Target, a zinc ABC transporter substrate-binding protein from Bacteroidota: MKLLINQSKPWAIVLGLLVLISACGGEKTSEELQEAFQLHEEALKIRQQAEEKVGELVAITDSVFIQTHQADLEALQESLHEWDEQLVEVPGFEEEHDHNHEGHDHHDHNAAPELSPKEHLDIQQHLLAEIKTIAERARQIQP

Starting nanobody (VHH): EVQLVESGGGLVQAGGSLRLSCVASGIISRAGWMAWYRQPPGNERDWVATIIAGLTFYADSVKGRFTVSRDNAKNTLYLQMNSLEPEDTATYYCWDYKRDIWGQGTLVTVSS

Computed backbone of the complex, before any changes:
């Protein structure tokens, strides 16, 4: 009997995948916090880009530009400041503290017991969406 | 010199309601993370509720009964407590995440 050479076993591969998936059960919770951390890092990158753009715009000395956009630039600067006040560290990623020099207290991890991994993800999704909006507003101001 | 001052505590019958206030002196972010904690007599301080960026989160023991809110014009954080139970008896503290500052607390006693 020629075994259909290709019957060497899509279902064996599937069983192998099922075993791997089952072994990953404990990492599901870690995966939500890891995703939250990745969103946090993306938001910080966009925040940096928005800061650079606003800095370029604020440096413009043309009097018509200043008169036209001063209120919008002041609102953008306030929005960035308020965004910074919302920043929340993701539990288990202590290297963030070293990069930001924020007033991390000894209770950064106290919030983790009160907030689930899903709630941390929701916060970071909100922060990412907000900084994208701020960055778009900055990009719409043309020299 | 930012300070937090809680008020609105007192004695209330089970099933009653209270609204706590936390007034901030100085400049506190309107969008920042603030929370309510409580310390039952002889016990450790427990988390109650959090407000950050307009999102609100609650401990399971208070969901549906307590509501946290903020009035930025008054620099005031509120905790509306409804359907109070004797187990809600505690000193309630507000907390500001960014500055890591606490108020001095306001006592809530719920009698059966």
């Amino acid at each position: 009997m020629k075994l259909l050479i290709n019957q060497s076993k899509p279902w064996a591969i599937v069983l192998g995948l099922l075993v791997l998936i089952s072994a990953c059960g404990g990492e599901k919770t870690s995966e939500e916090l890891q995703e939250a951390f990745q969103l946090h890092e993306e938001a910080l990158k966009i925040r940096q880009q928005a800061e650079e753009k606003v800095g370029e715009l604020v440096a413009i000395t043309d009097s018509v530009f200043i008169q036209t956009h001063q209120a919008d630039l002041e609102a953008l600067q306030e929005s960035l400041h308020e965004w910074d006040e919302q920043l929340v560290e993701v539990p288990g990623f202590e290297e963030e503290h070293d990069h930001n020099h924020e007033g991390h207290d000894h209770h950064d991890h106290n919030a983790a017991p009160e907030l689930s991994p899903k709630e941390h993800l929701d916060i970071q999704q909100h922060l990412l969406a907000e900084i994208k909006t701020i960055a778009e507003r900055a990009r719409q101001i043309q020299p | 010199e930012v300070q937090l001052v809680e008020s609105g505590g007192g004695l209330v019958q089970a099933g009653g309601s209270l609204r706590l206030s936390c007034v901030a002196s100085g400049i506190i972010s309107r969008a920042g993370w603030m929370a309510w904690y409580r310390q039952p007599p002889g016990n450790e301080r427990d988390w109650v509720a959090t407000i950050i960026a307009g999102l609100t989160f609650y401990a399971d023991s208070v969901k549906g009964r307590f509501t946290v809110s903020r009035d930025n014009a008054k620099n005031t954080l509120y905790l509306q407590m409804n359907s109070l139970e004797p187990e809600d008896t505690a000193t309630y503290y507000c907390w500001d995440y960014k500055r890591d500052i606490w108020g001095q607390g306001t006592l809530v006693t719920v009698s059966s």

The site is largely helical and combines acidic target residues (E85, E114, E119) with hydrophobic ones (V88, L115, I123). Initially, the binder's CDR1 reaches target E85 and Q86, CDR2 covers I123 and H126, CDR3 meets E85, and framework W47 rests against E114 and L115. Numbering is sequential along each chain, not by an antibody scheme.

All structures and binding changes are computed, not measured. Each step modifies the reference, the best design so far.

## Step 1: A31K

A31K in CDR1 is predicted to strengthen binding and becomes the reference. Lysine keeps alanine's contact with target Q86 and adds a salt bridge to E130. A long, positive side chain plausibly suits these acidic surroundings.

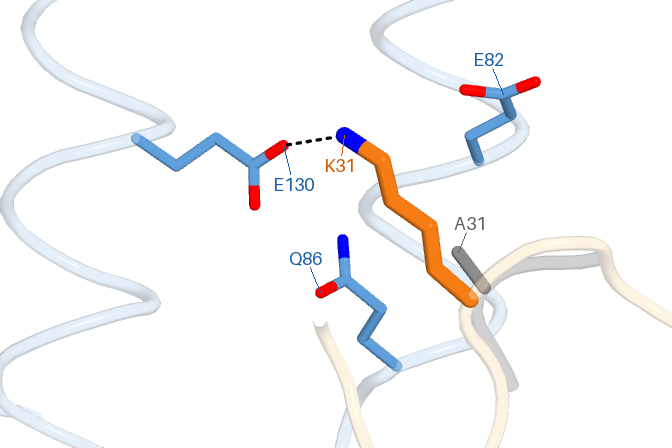
A31K, with the old side chain in gray, the new one in orange, and target E82, Q86 and E130 in blue. In every panel, a dashed line is a polar contact in that particular model; a bond that most other predictions lack is treated as absent in the text.

## Step 2: I52V/L55V

Predicted binding weakens with I52V/L55V in CDR2, so the pair is dropped. Position 52 still meets target I123, but V55 loses that contact and only grazes D122 and H126. Binder R99 also loses its salt bridge to target E85. Shorter reach at 55 may contribute, although the substitutions are not separated.

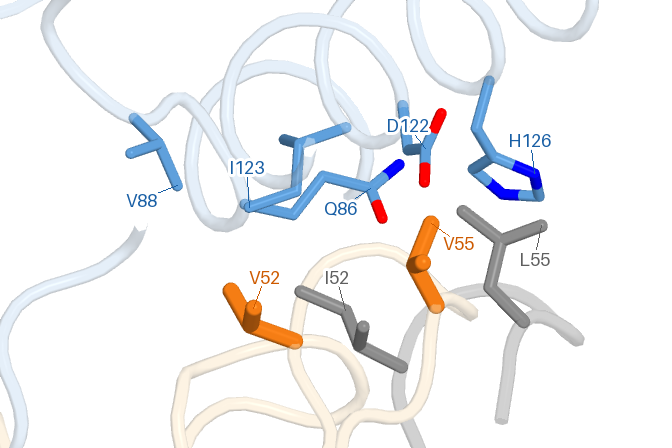
I52V/L55V beside target D122, I123 and H126.

## Step 3: K31H

K31H is predicted to weaken binding, and lysine stays. Histidine contacts target E82 and Q86 but forms no salt bridge with E130. Being shorter and mostly neutral, it probably complements the nearby carboxylates less well.

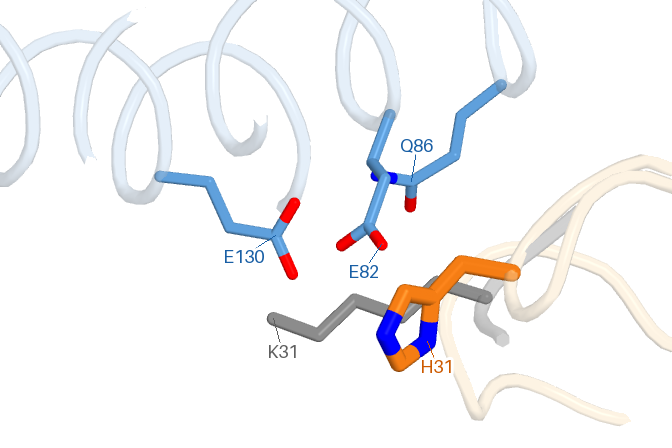
K31H with target E82, Q86 and E130.

## Step 4: I52V/G54P

Together, I52V/G54P strengthen predicted binding, and both are carried forward. Position 52 trades target I123 for Q86, while proline rests against H126, where glycine had no stable contact. In CDR1, hydrogen bonds form to target E82 and Q86 as binder R30 loses a salt bridge to E82. Proline may stiffen the CDR2 turn, but the gain belongs to the pair.

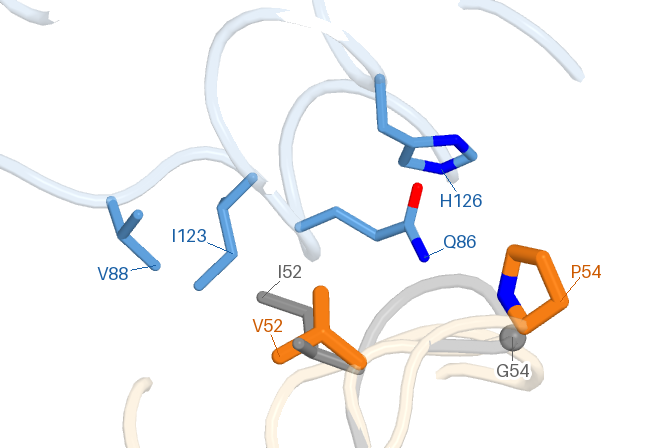
I52V/G54P near target Q86, I123 and H126.

## Step 5: R99N

R99N in CDR3 is predicted to weaken binding greatly and is discarded. Arginine's salt bridge to target E85 disappears, and the short, neutral asparagine finds no lasting partner. The binder also repositions, losing CDR1 hydrogen bonds to target E82 and Q86, which suggests that the bridge helps set its orientation.

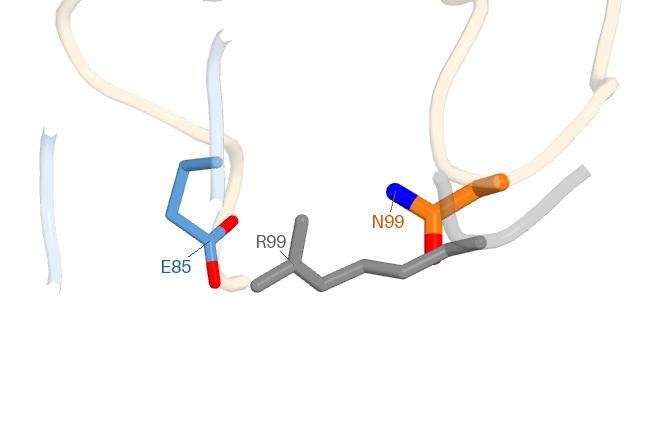
R99N and target E85.

## Step 6: G32Y

Modelled binding is weaker with G32Y in CDR1, so glycine remains. Tyrosine lies against target E85, which glycine only brushed, but binder S29 and R30 lose their hydrogen bonds to target E82, and binder V52 leaves Q86. The bulky ring may displace its neighbours.

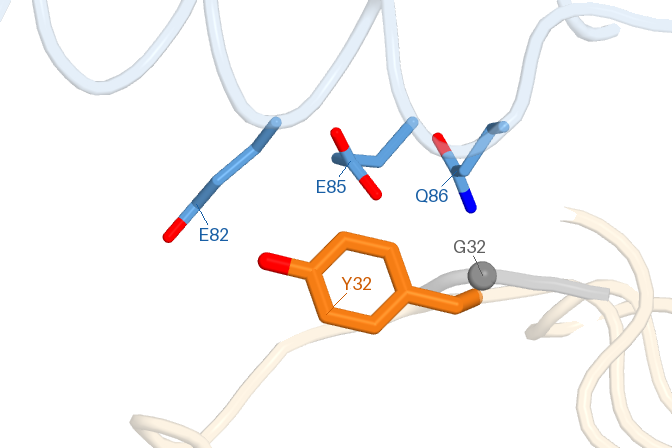
G32Y beside target E82, E85 and Q86.

## Step 7: P54Y/F57P

P54Y/F57P sharply weakens predicted binding and is not kept. Y54 retains contact with target H126 and hydrogen-bonds to the D122 backbone. P57, however, gives up most of phenylalanine's packing against target L115, E119 and I123, and hydrogen bonds to Q86 and L87 are lost elsewhere. Uncovering the hydrophobic patch is a likely cost, though neither substitution is tested alone.

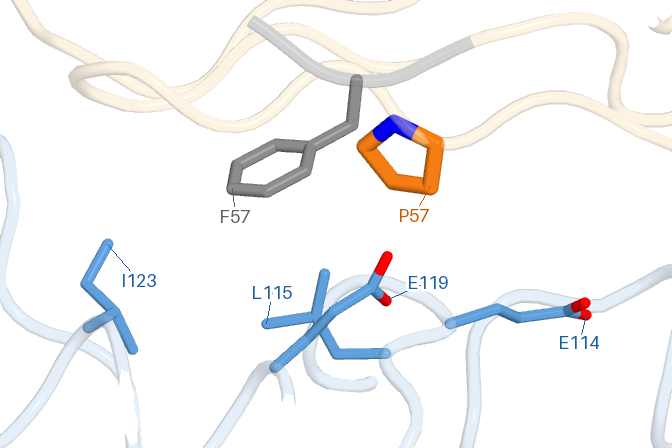
F57P with target L115, E119 and I123.

## Step 8: Y97G

Y97G in CDR3 leaves predicted binding about the same, and the reference stands. Tyrosine's contact with target V88 vanishes. Meanwhile binder W33 exchanges target L115 and I123 for N110 and a backbone hydrogen bond with E85, a rearrangement that may offset the loss.

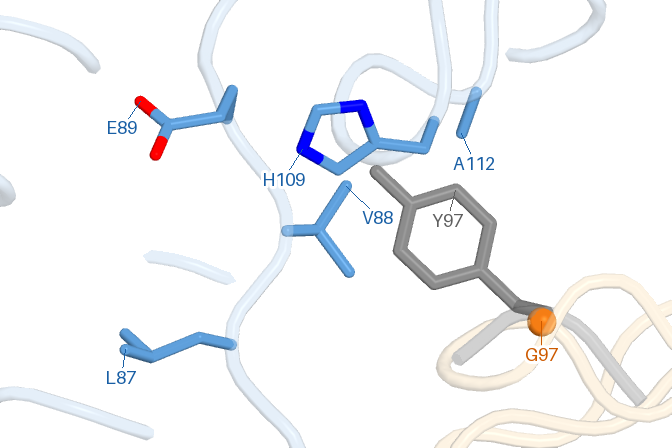
Y97G near target V88, E89 and A112.

## Step 9: W33V

W33V in CDR1 is predicted to strengthen binding and joins the reference. Tryptophan touched target V88, L115 and I123, whereas valine sits against Q86. Binder K31 now meets target E82, binder V52 regains I123, and binder Y97 hydrogen-bonds to the E89 backbone. The smaller side chain appears to let all three loops settle against the target.

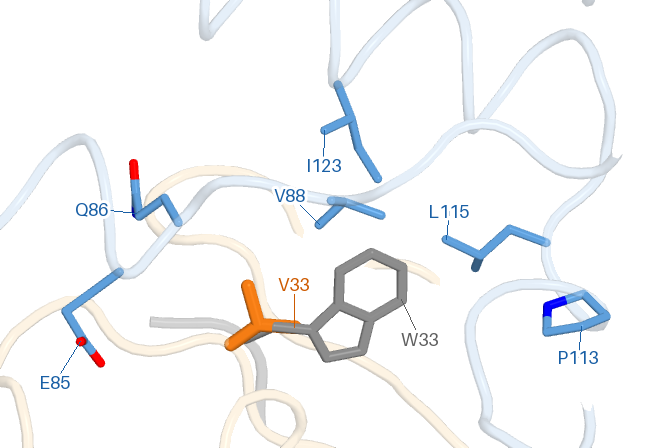
W33V among target Q86, V88, L115 and I123.

## Step 10: R99N

Applied to the new reference, R99N again weakens predicted binding and is rejected. The salt bridge to target E85 is lost without replacement, and binder K98 comes away from target L87. The charge pair seems to matter with either residue at 33.

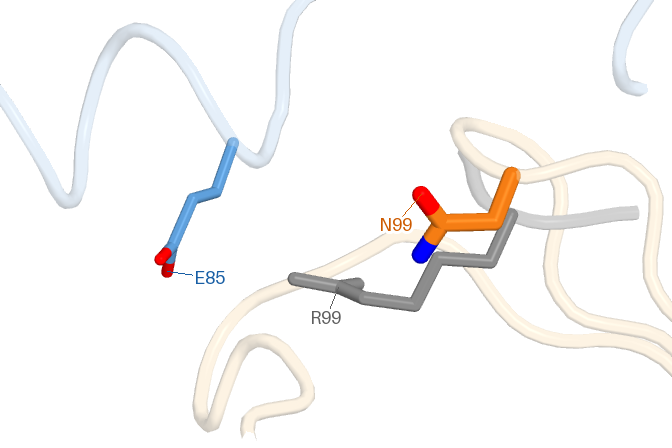
R99N beside target E85.

## Step 11: S29G

Predicted binding is essentially unchanged by S29G in CDR1, and serine is retained. Its packing against target E85 gives way to glancing contacts with H81 and E85, suggesting that this side chain contributes little.

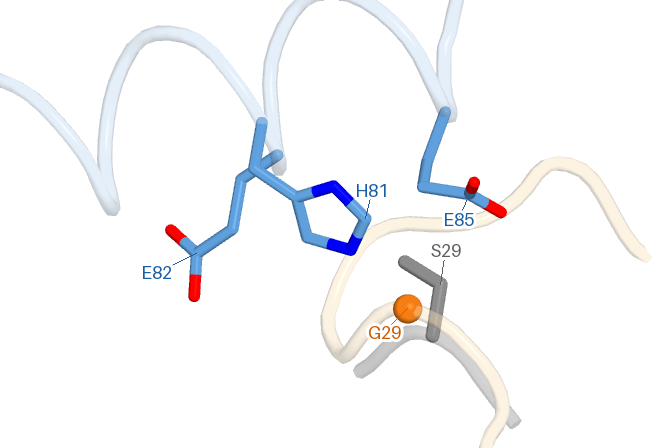
S29G with target H81, E82 and E85.

## Step 12: A53S/D100Q

A53S/D100Q is predicted to weaken binding, so neither is kept. In CDR2, S53 preserves the backbone hydrogen bond to target Q86 and adds one to H126, while CDR3 position 100 remains peripheral. Binder K31 loses its hydrogen bond to Q86 and binder V52 its packing there, which may outweigh the new bond. The loss cannot be assigned to one substitution.

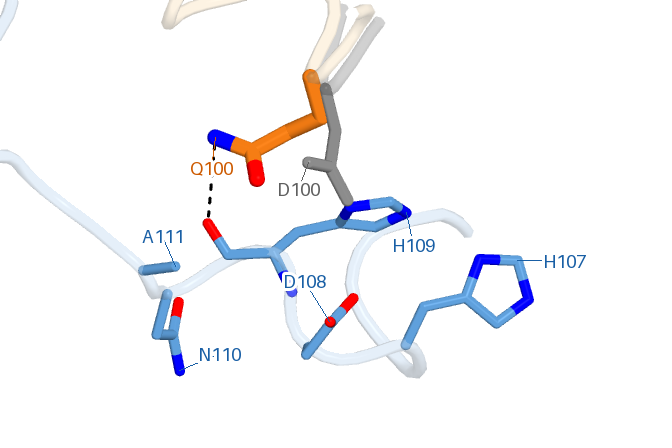
D100Q near target H107, N110 and A111.

## Step 13: R30W/D100F

With R30W/D100F, computed binding weakens and the reference holds. Both original residues made only faint contacts, and neither ring does more: W30 has no consistent partner and F100 skims target H109. Binder K31 gains a salt bridge to target E82 but lets go of Q86. The pair seems to disturb CDR1 without adding useful packing.

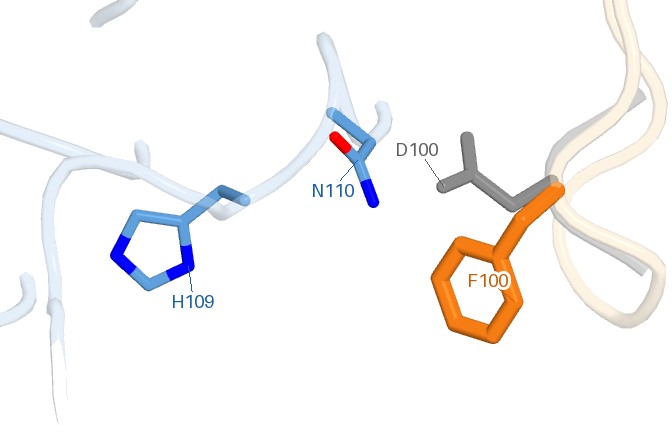
D100F with target H109 and N110, the old binder overlaid on the new pose.

## Step 14: V52F/F57R

A large weakening is predicted for V52F/F57R, which is discarded. F52 extends to target H126 and L127, and R57 forms salt bridges with E119 and D122 while abandoning L115 and I123. The binder moves, and its W47 separates from target E114 and L115. The new contacts apparently cannot repay the lost hydrophobic cover, though crowding at 52 could also contribute.

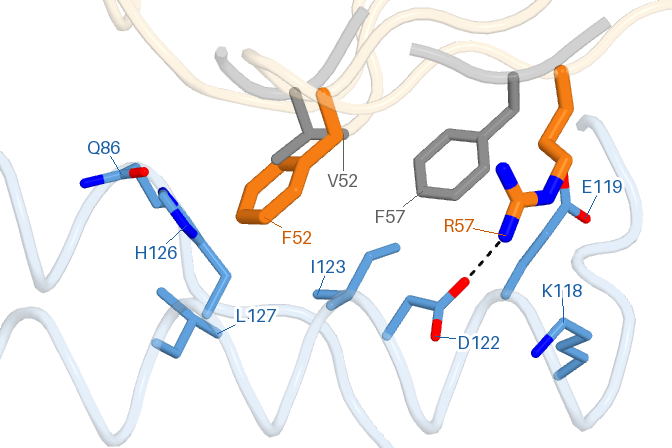
V52F/F57R among target E119, D122, I123, H126 and L127.

## Step 15: L55I

L55I weakens modelled binding, so leucine stays. Leucine spans target I123 and H126, whereas isoleucine reaches only H126. Because the two are equal in size, shape is the likely cause, and valine, which also branches next to the backbone, likewise missed I123 in step 2.

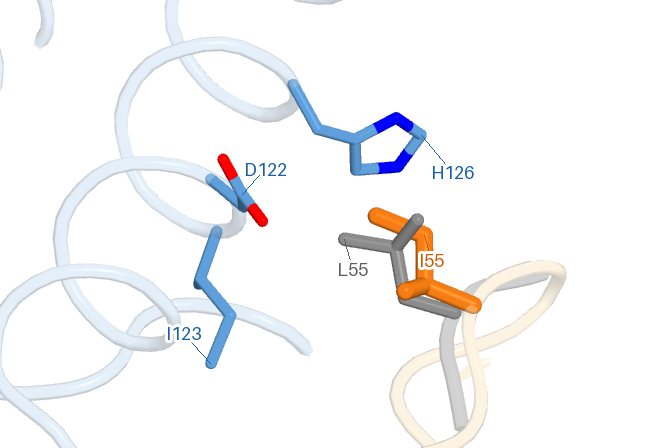
L55I beside target D122, I123 and H126.

## Step 16: K31A/V52I

Restoring two starting residues with K31A/V52I is predicted to weaken binding, and the reference is unchanged. Both positions keep their partners among target E82, Q86 and I123, so their direct contacts do not explain the result. The binder does reorient, and its K98 loses target L87.

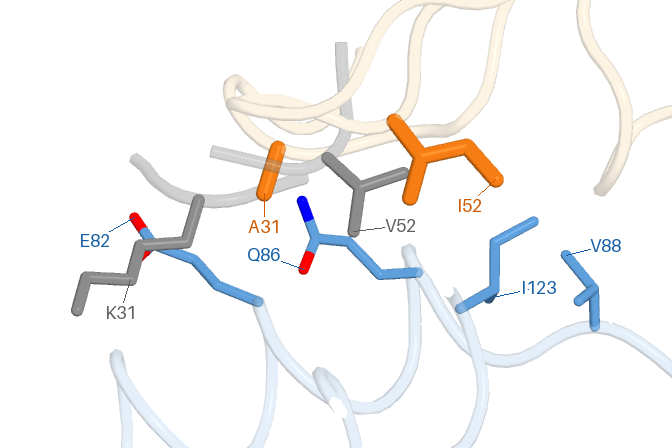
K31A/V52I with target E82, Q86 and I123.

## Step 17: R99D

Weaker binding is predicted for R99D, and arginine remains. The salt bridge to target E85 breaks, aspartate makes no stable contact, and the binder changes position. Like charges may repel, but the loss shared with asparagine is a long, positive side chain.

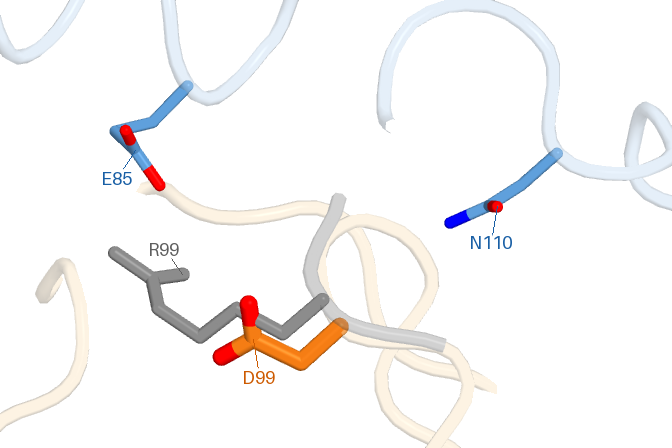
R99D near target E85 and N110.

## Step 18: Y97E

Y97E is predicted to weaken binding and is not adopted. Tyrosine lay against target V88 and A112 and hydrogen-bonded to the E89 backbone, while glutamate merely brushes A111. Since glycine was tolerated, negative charge near an acidic surface may be the problem. Tyrosine may also matter more after W33V.

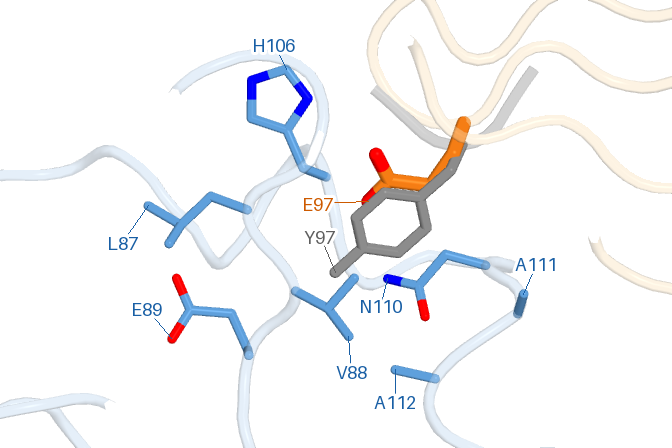
Y97E with target V88, E89, A111 and A112.

## Final design and target preferences

The best design is the step 9 reference, A31K/W33V/I52V/G54P. It has a confidently modelled interface and is predicted to bind far more strongly than the start.

Final sequence: EVQLVESGGGLVQAGGSLRLSCVASGIISRKGVMAWYRQPPGNERDWVATIVAPLTFYADSVKGRFTVSRDNAKNTLYLQMNSLEPEDTATYYCWDYKRDIWGQGTLVTVSS

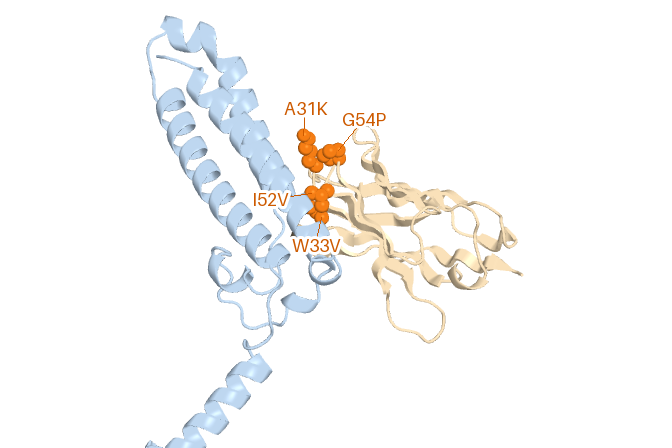
The final complex, with the target in pale blue, the binder in pale orange and the A31K/W33V/I52V/G54P side chains as orange spheres.

Along the target's acidic stretch, the predictions favor long, positive binder side chains: arginine at 99 to pair with E85, and lysine at 31 beside E82 and Q86, although its early bridge to E130 does not persist. Over target L115, I123 and H126, they favor well-fitted hydrophobic residues, namely binder W47, L55 and F57, with V52 and P54 supported as a pair. Compact valine is preferred to tryptophan at 33, and binder Y97 and K98 supply hydrogen bonds to the target's L87–E89 backbone.

The predictions disfavor acidic residues at binder 97 or 99, bulk at 32 and branching near the backbone at 55. On the weaker evidence of paired substitutions, they also disfavor removing the ring at 57 or adding aromatics at 30, 52 and 100.